The starting design was a 123-residue nanobody (VHH) against a bacterial ferrous iron transporter FeoA-like domain-containing protein.

Target sequence: MNLDEAKKGQLIKVTRIKDDLTRMQAIRLGIAEGSVVTCREIVPAGPVVVARNKQEIAIGRSLARTISVEPY

Starting nanobody: QVQLQESGGGLVQAGGSLRLSCTTSGRTSSISIVSWFRQAPGEEREFVGAIRLSGGSTYYADSVKGRFTISRDNAKNTFYLQMNSLKTEDTAVYYCAAFARIGSDEYSLKTYWGQGTQVTVSS

Backbone model:
Amino acid sequence: MNLDEAKKGQLIKVTRIKDDLTRMQAIRLGIAEGSVVTCREIVPAGPVVVARNKQEIAIGRSLARTISVEPY
Amino acid sequence: QVQLQESGGGLVQAGGSLRLSCTTSGRTSSISIVSWFRQAPGEEREFVGAIRLSGGSTYYADSVKGRFTISRDNAKNTFYLQMNSLKTEDTAVYYCAAFARIGSDEYSLKTYWGQGTQVTVSS
Repeated sequence: MNLDEAKKGQLIKVTRIKDDLTRMQAIRLGIAEGSVVTCREIVPAGPVVVARNKQEIAIGRSLARTISVEPY
Repeated sequence: QVQLQESGGGLVQAGGSLRLSCTTSGRTSSISIVSWFRQAPGEEREFVGAIRLSGGSTYYADSVKGRFTISRDNAKNTFYLQMNSLKTEDTAVYYCAAFARIGSDEYSLKTYWGQGTQVTVSS
């Protein structure tokens, strides 16, 4: 599934980021293939807020649609 | 830099109404979404609703749909949460949040939080 399809509270693992530009943008946010994050919030028509350790990161929906994840 | 200030919280009887305000200042032109969240003691923070500044579309959690309305006063950089038909379950600290573009796109967003305002609904 894509990151924008995750549910609040779900622990998810990033499995694939297809595009090189998208991957570089995700890395700047601290997100790479293999990263495990908690979906903290889903803002309808807005960002997906994920938590990694104690840090929350707001990922815009257009980027979140391109990130493949699976339940962890 | 965006600053948010909530106001309008207080004590209200069940079935009553209350309007919260969120005044934004600073680099407000970069804000793409304003959202309301709430947190009751011992609970996780809960999404309440959002307004997308482009187009003005609003979105609500199922638990408040039909009772709460988000609106905007463009002239004052102020967002409102109108809460009607209040229930004791609505008791919480209410936060506004702004999600602002860092660049020209919405790939990553900077999150800004207000300090919160207490809403207490008595039966």

All structures and changes in binding were computed, not measured. Numbering runs sequentially along each chain, and residues are the binder's unless assigned to the target.

In CDR3, F99 lay on a hydrophobic patch formed by target V43, P47 and V49. Y107 and L109 made backbone-to-backbone hydrogen bonds with target G60 and A58, respectively, while Y107 and S108 rested against the target's helices. I33, F47, R52 and Y59 gathered around target P44 to G46. In the framework, F37 touched target E41, and R45 formed a salt bridge with it.

## Design 1: F99I

Where F99I was made, predicted affinity fell steeply. The phenyl ring had spanned target V43, P47 and V49, and the variant could not be placed reliably. Isoleucine is also hydrophobic, so the patch probably needed the ring's reach and flat face.

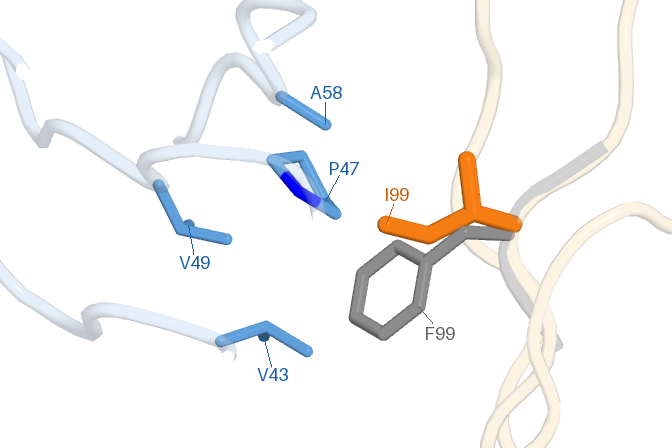
F99I laid onto the earlier pose, with the old side chain gray, the new one orange and target V43, P47, V49 and A58 blue. Only one of the repeated predictions is pictured each time, with dashes for its possible hydrogen bonds; some don't hold up in repeat predictions, and the text doesn't count them.

## Design 2: D105N+T111I

Under D105N+T111I, the modelled interface became stronger. T111 had only grazed target A58, whereas I111 packed against target V49, E56 and A58. N105 brushed target Q25, where aspartate had lacked a steady partner. Added nonpolar packing may have helped, as may the loss of a charge. Both mutations entered the template, the best design so far and the basis for the next.

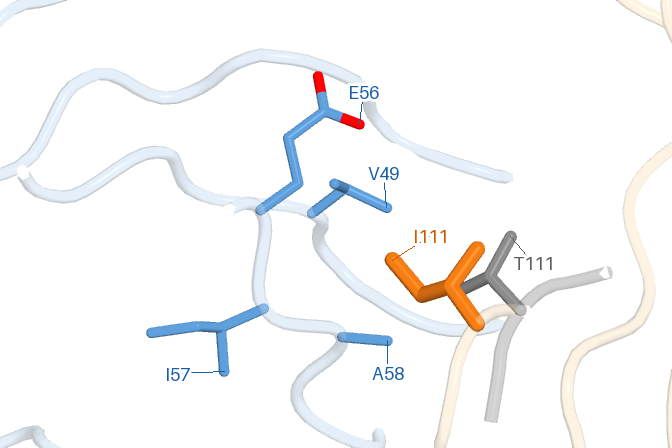
T111I beside target V49, E56, I57 and A58.

## Design 3: F99R

For the F99R variant, computed affinity dropped far below the template's. F99 had covered target V43, P47, V49 and A58, and no dependable pose emerged with arginine. That patch offered nothing to pair with a buried charge, a likely reason for the loss.

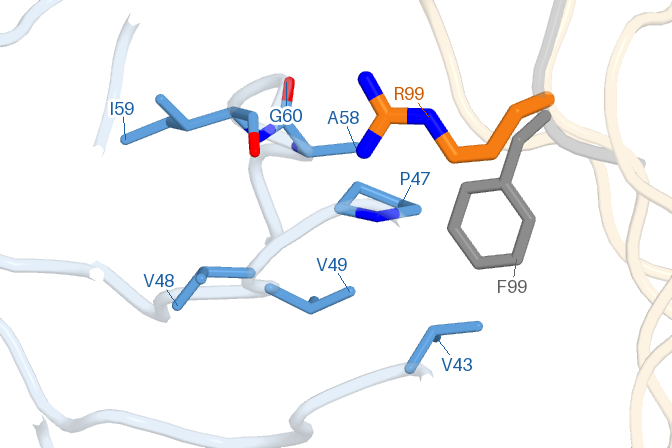
F99R laid onto the earlier pose near target V43, P47, V49 and A58.

## Design 4: I102W+Y107L

Judged against the template, I102W+Y107L diminished predicted binding. W102 reached target L29, where I102 had made no steady contact. L107 kept the backbone bond to target G60 and packing on target L63 but lost target Q25 and S62. Losing the ring may have outweighed the new contact.

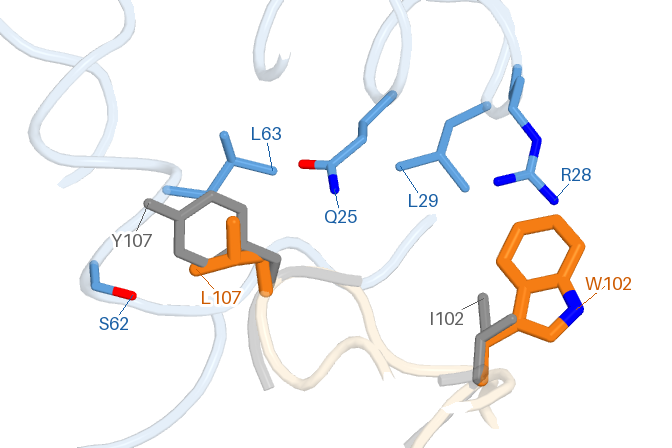
I102W+Y107L with target Q25, R28, L29, S62 and L63.

## Design 5: F99R+L109I

Once F99R+L109I was made, the modelled interaction was severely undermined. F99 and L109 had both packed on target P47, and the variant had no convincing placement. F99R alone had done similar damage, so little could be learned about L109I.

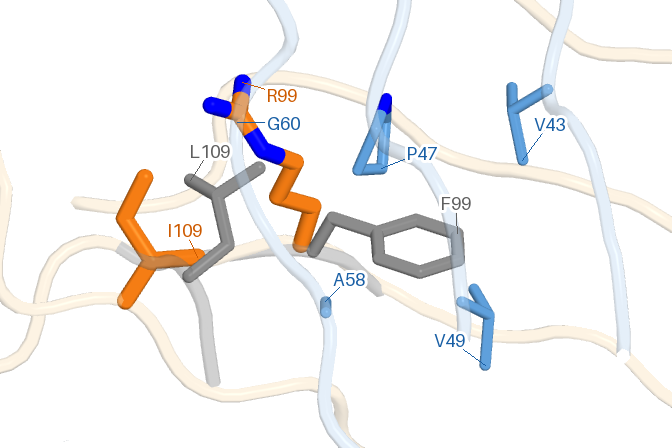
F99R+L109I laid onto the earlier pose by target V43, P47, V49, A58 and G60.

## Design 6: A50V+Y107T

The predicted interaction between the target and the A50V+Y107T variant suffered. In CDR2, V50 turned a glancing contact with target V43 into packing, and W113 gained a hydrogen bond to target E56. Like leucine, however, T107 held target G60 and L63 while giving up Q25 and S62, again suggesting that the helical surface suited a ring.

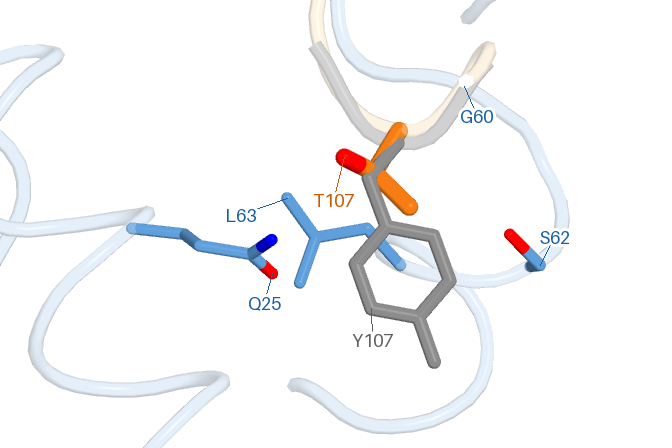
Y107T beside target Q25, G60, S62 and L63.

## Design 7: F99L+Y107W

With F99L+Y107W, expected affinity dropped sharply. The original rings had covered the target's hydrophobic patch and helices, but the new complex was too uncertain to assign contacts. Removing the aromatic group at 99 was a plausible cause, although the bulkier W107 could have contributed.

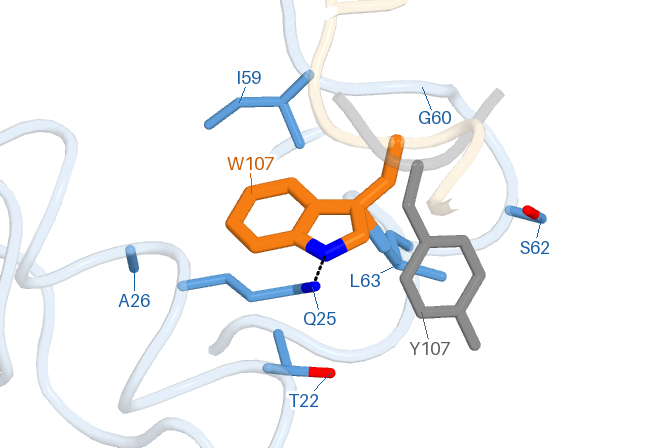
Y107W among target T22, Q25, A26, G60, S62 and L63.

## Design 8: Y107F

Under Y107F, the computed interface became neither appreciably stronger nor weaker. Phenylalanine kept the packing on target Q25 and L63 and the backbone bond to target G60, losing only target S62. The hydroxyl therefore seemed dispensable while the ring remained. The template retained Y107.

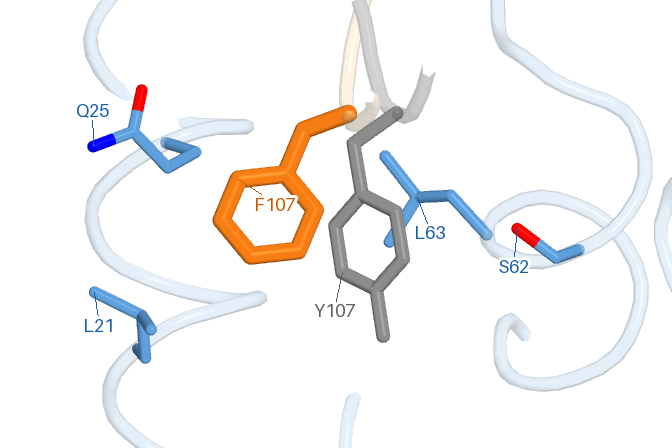
Y107F with target L21, Q25, S62 and L63.

## Design 9: F99W+L109Y

For F99W+L109Y, predicted affinity fell relative to the template. W99 covered the same patch as phenylalanine, Y109 added target G60 to leucine's contacts, and I33 gained packing on target P47. However, R45 lost its salt bridge to target E41, and I111 lost target V49 and E56. An aromatic residue at 99 appeared to preserve the pose, but the larger side chains may have displaced other parts of the binder.

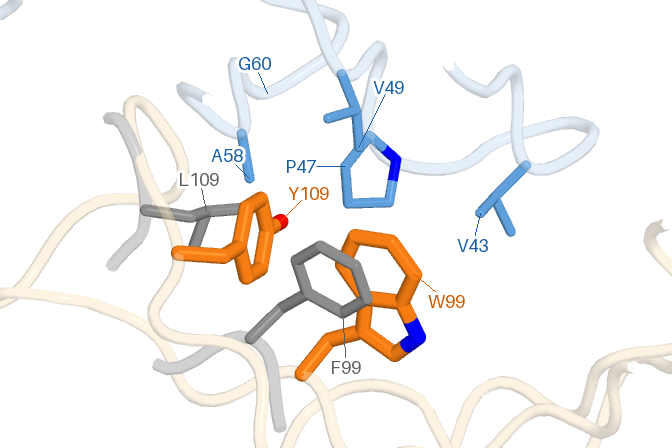
F99W+L109Y against target V43, P47, V49, A58 and G60.

## Design 10: I33T+S108L

Compared with the template, I33T+S108L conferred improved binding in the prediction. S108 had packed only on target L29, while leucine also reached target Q25 and L63, plausibly filling a largely nonpolar space between the helices. In CDR1, I33 had skimmed target V43 and A45 to P47, and T33 grazed only P47. Elsewhere, F47 gained packing on target V43, I102 settled on target L29, and N105 hydrogen-bonded to target Q25. Neither mutation was tested alone, and both joined the template.

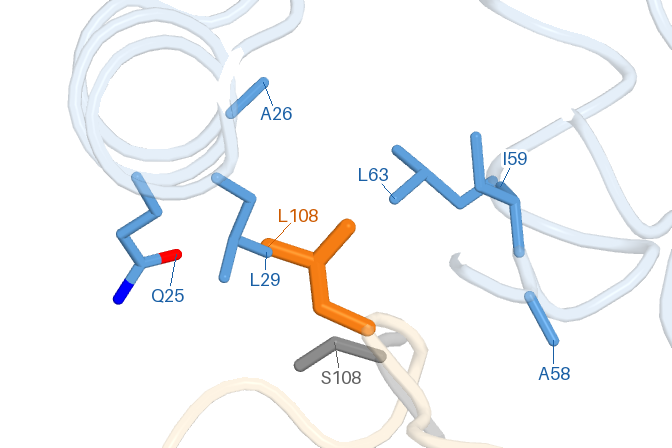
S108L among target Q25, A26, L29, A58, I59 and L63.

## Design 11: F99T+I111L

Once F99T+I111L was introduced, the computed interaction was greatly weakened. F99 and I111 had shared target V49 and A58, and their replacements yielded no trustworthy pose. Small, polar threonine probably left the patch poorly covered, and the effect of I111L could not be separated.

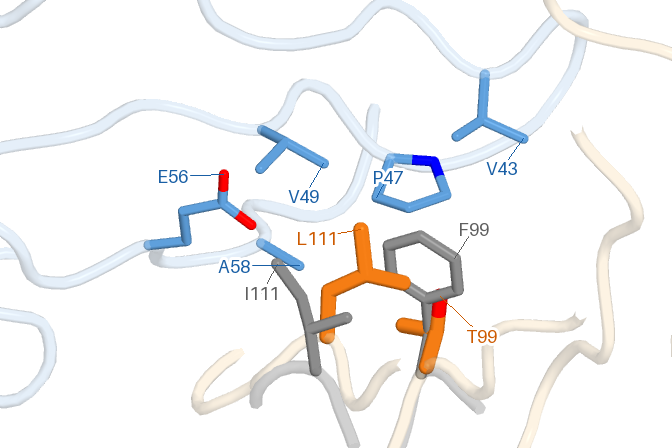
F99T+I111L near target V43, P47, V49, E56 and A58.

## Design 12: F99V+I102V

The modelled interaction with the F99V+I102V variant suffered heavily. F99 had occupied the hydrophobic patch and I102 had touched target L29, but the variant's position could not be established. As with isoleucine, a branched aliphatic group at 99 seemed a poor substitute for the ring, though I102V may have added to the loss.

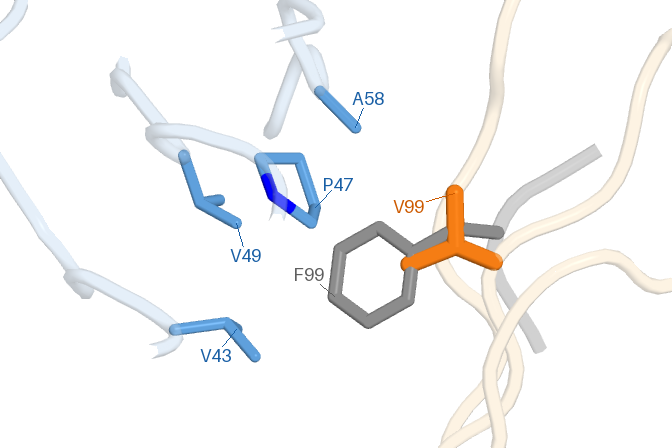
F99V beside target V43, P47, V49 and A58.

## Design 13: F99R+L109Y

Where F99R+L109Y was made, predicted affinity plunged. Both original residues had packed on target P47 and A58, and no reliable complex remained. Y109 had been compatible with a pose alongside W99, which pointed to arginine as the likelier cause.

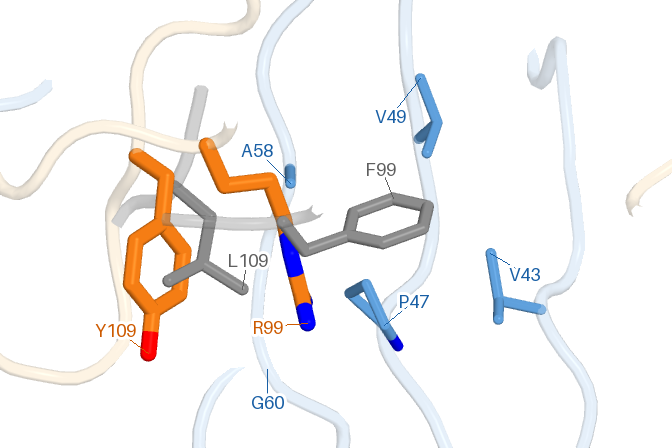
F99R+L109Y with target V43, P47, V49, A58 and G60.

## Design 14: R52Y+L109I

Under R52Y+L109I, the predicted interface became much weaker. R52 had lightly touched target A45, whereas Y52 hydrogen-bonded to the backbone of target P44 and G46. I109 kept leucine's contacts, but I102 lost target L29, and Y107 lost packing on target G60 and S62. Either branching close to the backbone at 109 or the new CDR2 contacts might have shifted CDR3 away from the helices.

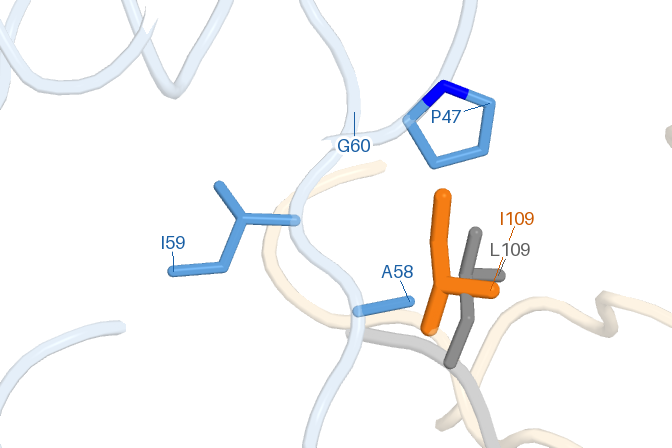
L109I beside target P47, A58, I59 and G60.

## Design 15: T33P+N105D

Judged against the template, T33P+N105D reduced computed binding. P33 packed on target P47, which threonine had only brushed. Restoring aspartate at 105 left a faint contact in place of the hydrogen bond to target Q25, and Y107 lost packing on target G60. The neutral amide may have been the better partner for glutamine, but proline could also have strained CDR1.

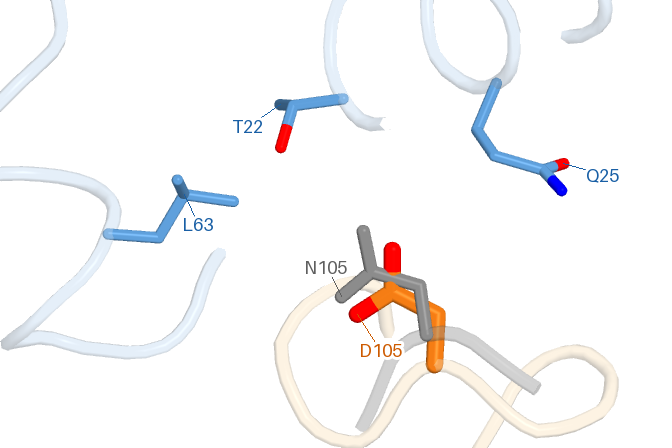
N105D near target T22, Q25 and L63.

## Design 16: S35D+R52L

Once S35D+R52L was made, the predicted interaction was badly undermined. D35 grazed target V43 as serine had, and L52 lost arginine's slight contact with target A45. F99 also lost target V43, and I111 lost target E56. A carboxylate beside the hydrophobic patch may have disturbed its packing, although R52L could have shared responsibility.

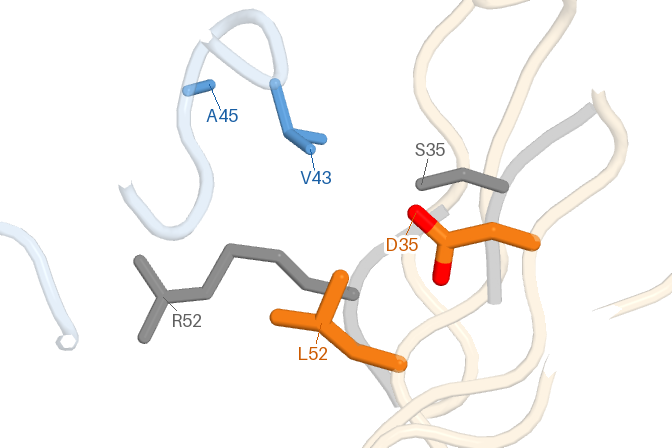
S35D+R52L with target V43 and A45.

## Design 17: I111V

The modelled interaction between the target and the I111V variant benefited. Isoleucine had packed on target V49, E56 and A58, while valine kept only E56, so the contacts did not explain the gain. A slightly smaller nonpolar group may simply have fitted with less strain. V111 was carried forward.

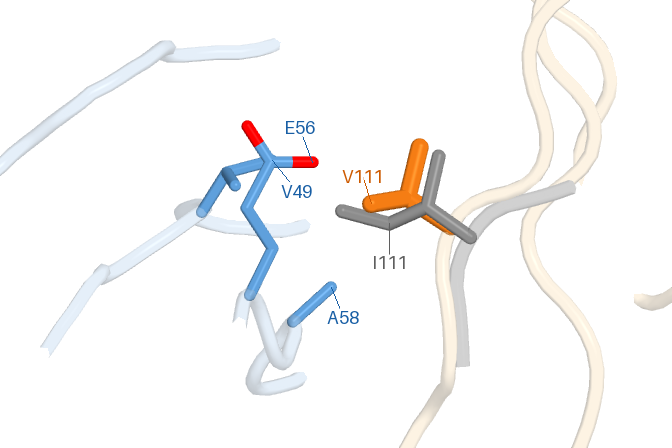
I111V beside target V49, E56 and A58.

## The final design and the target's preferences

Design 17 was the best overall, carrying I33T+D105N+S108L+T111V relative to the start. It was predicted to bind far better than the starting nanobody, and its interface was modelled with confidence.

Final sequence: QVQLQESGGGLVQAGGSLRLSCTTSGRTSSISTVSWFRQAPGEEREFVGAIRLSGGSTYYADSVKGRFTISRDNAKNTFYLQMNSLKTEDTAVYYCAAFARIGSNEYLLKVYWGQGTQVTVSS

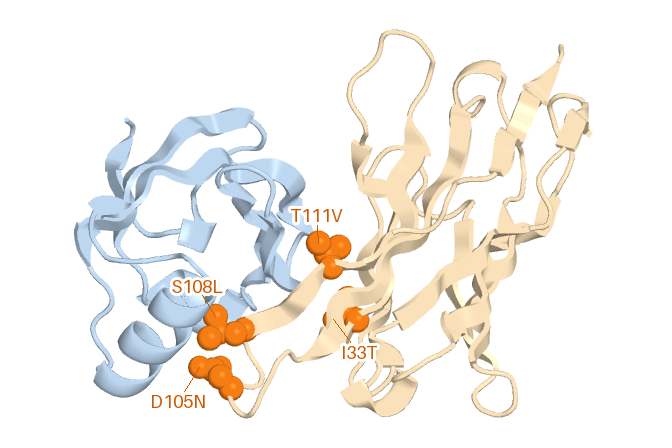
The final complex, with the target pale blue, the binder pale orange and side chains that differ from the start as orange spheres.

Above all, the predictions favored phenylalanine at 99, lying across target V43, P47, V49 and A58. Every design with a nonaromatic residue there lost its reliable pose. Along the target's helices, they favored tyrosine or phenylalanine at 107, together with a hydrophobic L108 and a neutral N105 facing target Q25, although each of the last two arrived with another mutation. At 111, compact valine was preferred to isoleucine.

The favored interface also kept the backbone bonds from Y107 and L109 to target G60 and A58, the R45 salt bridge to target E41, and F47, R52 and Y59 around target V43 to A45. On the less certain evidence of paired mutations, the predictions argued against leucine or threonine at 107, a negative charge at 35, and replacing L109 or R52. Added contacts alone were a poor guide, since several designs gained them locally, lost others and were predicted to bind less well.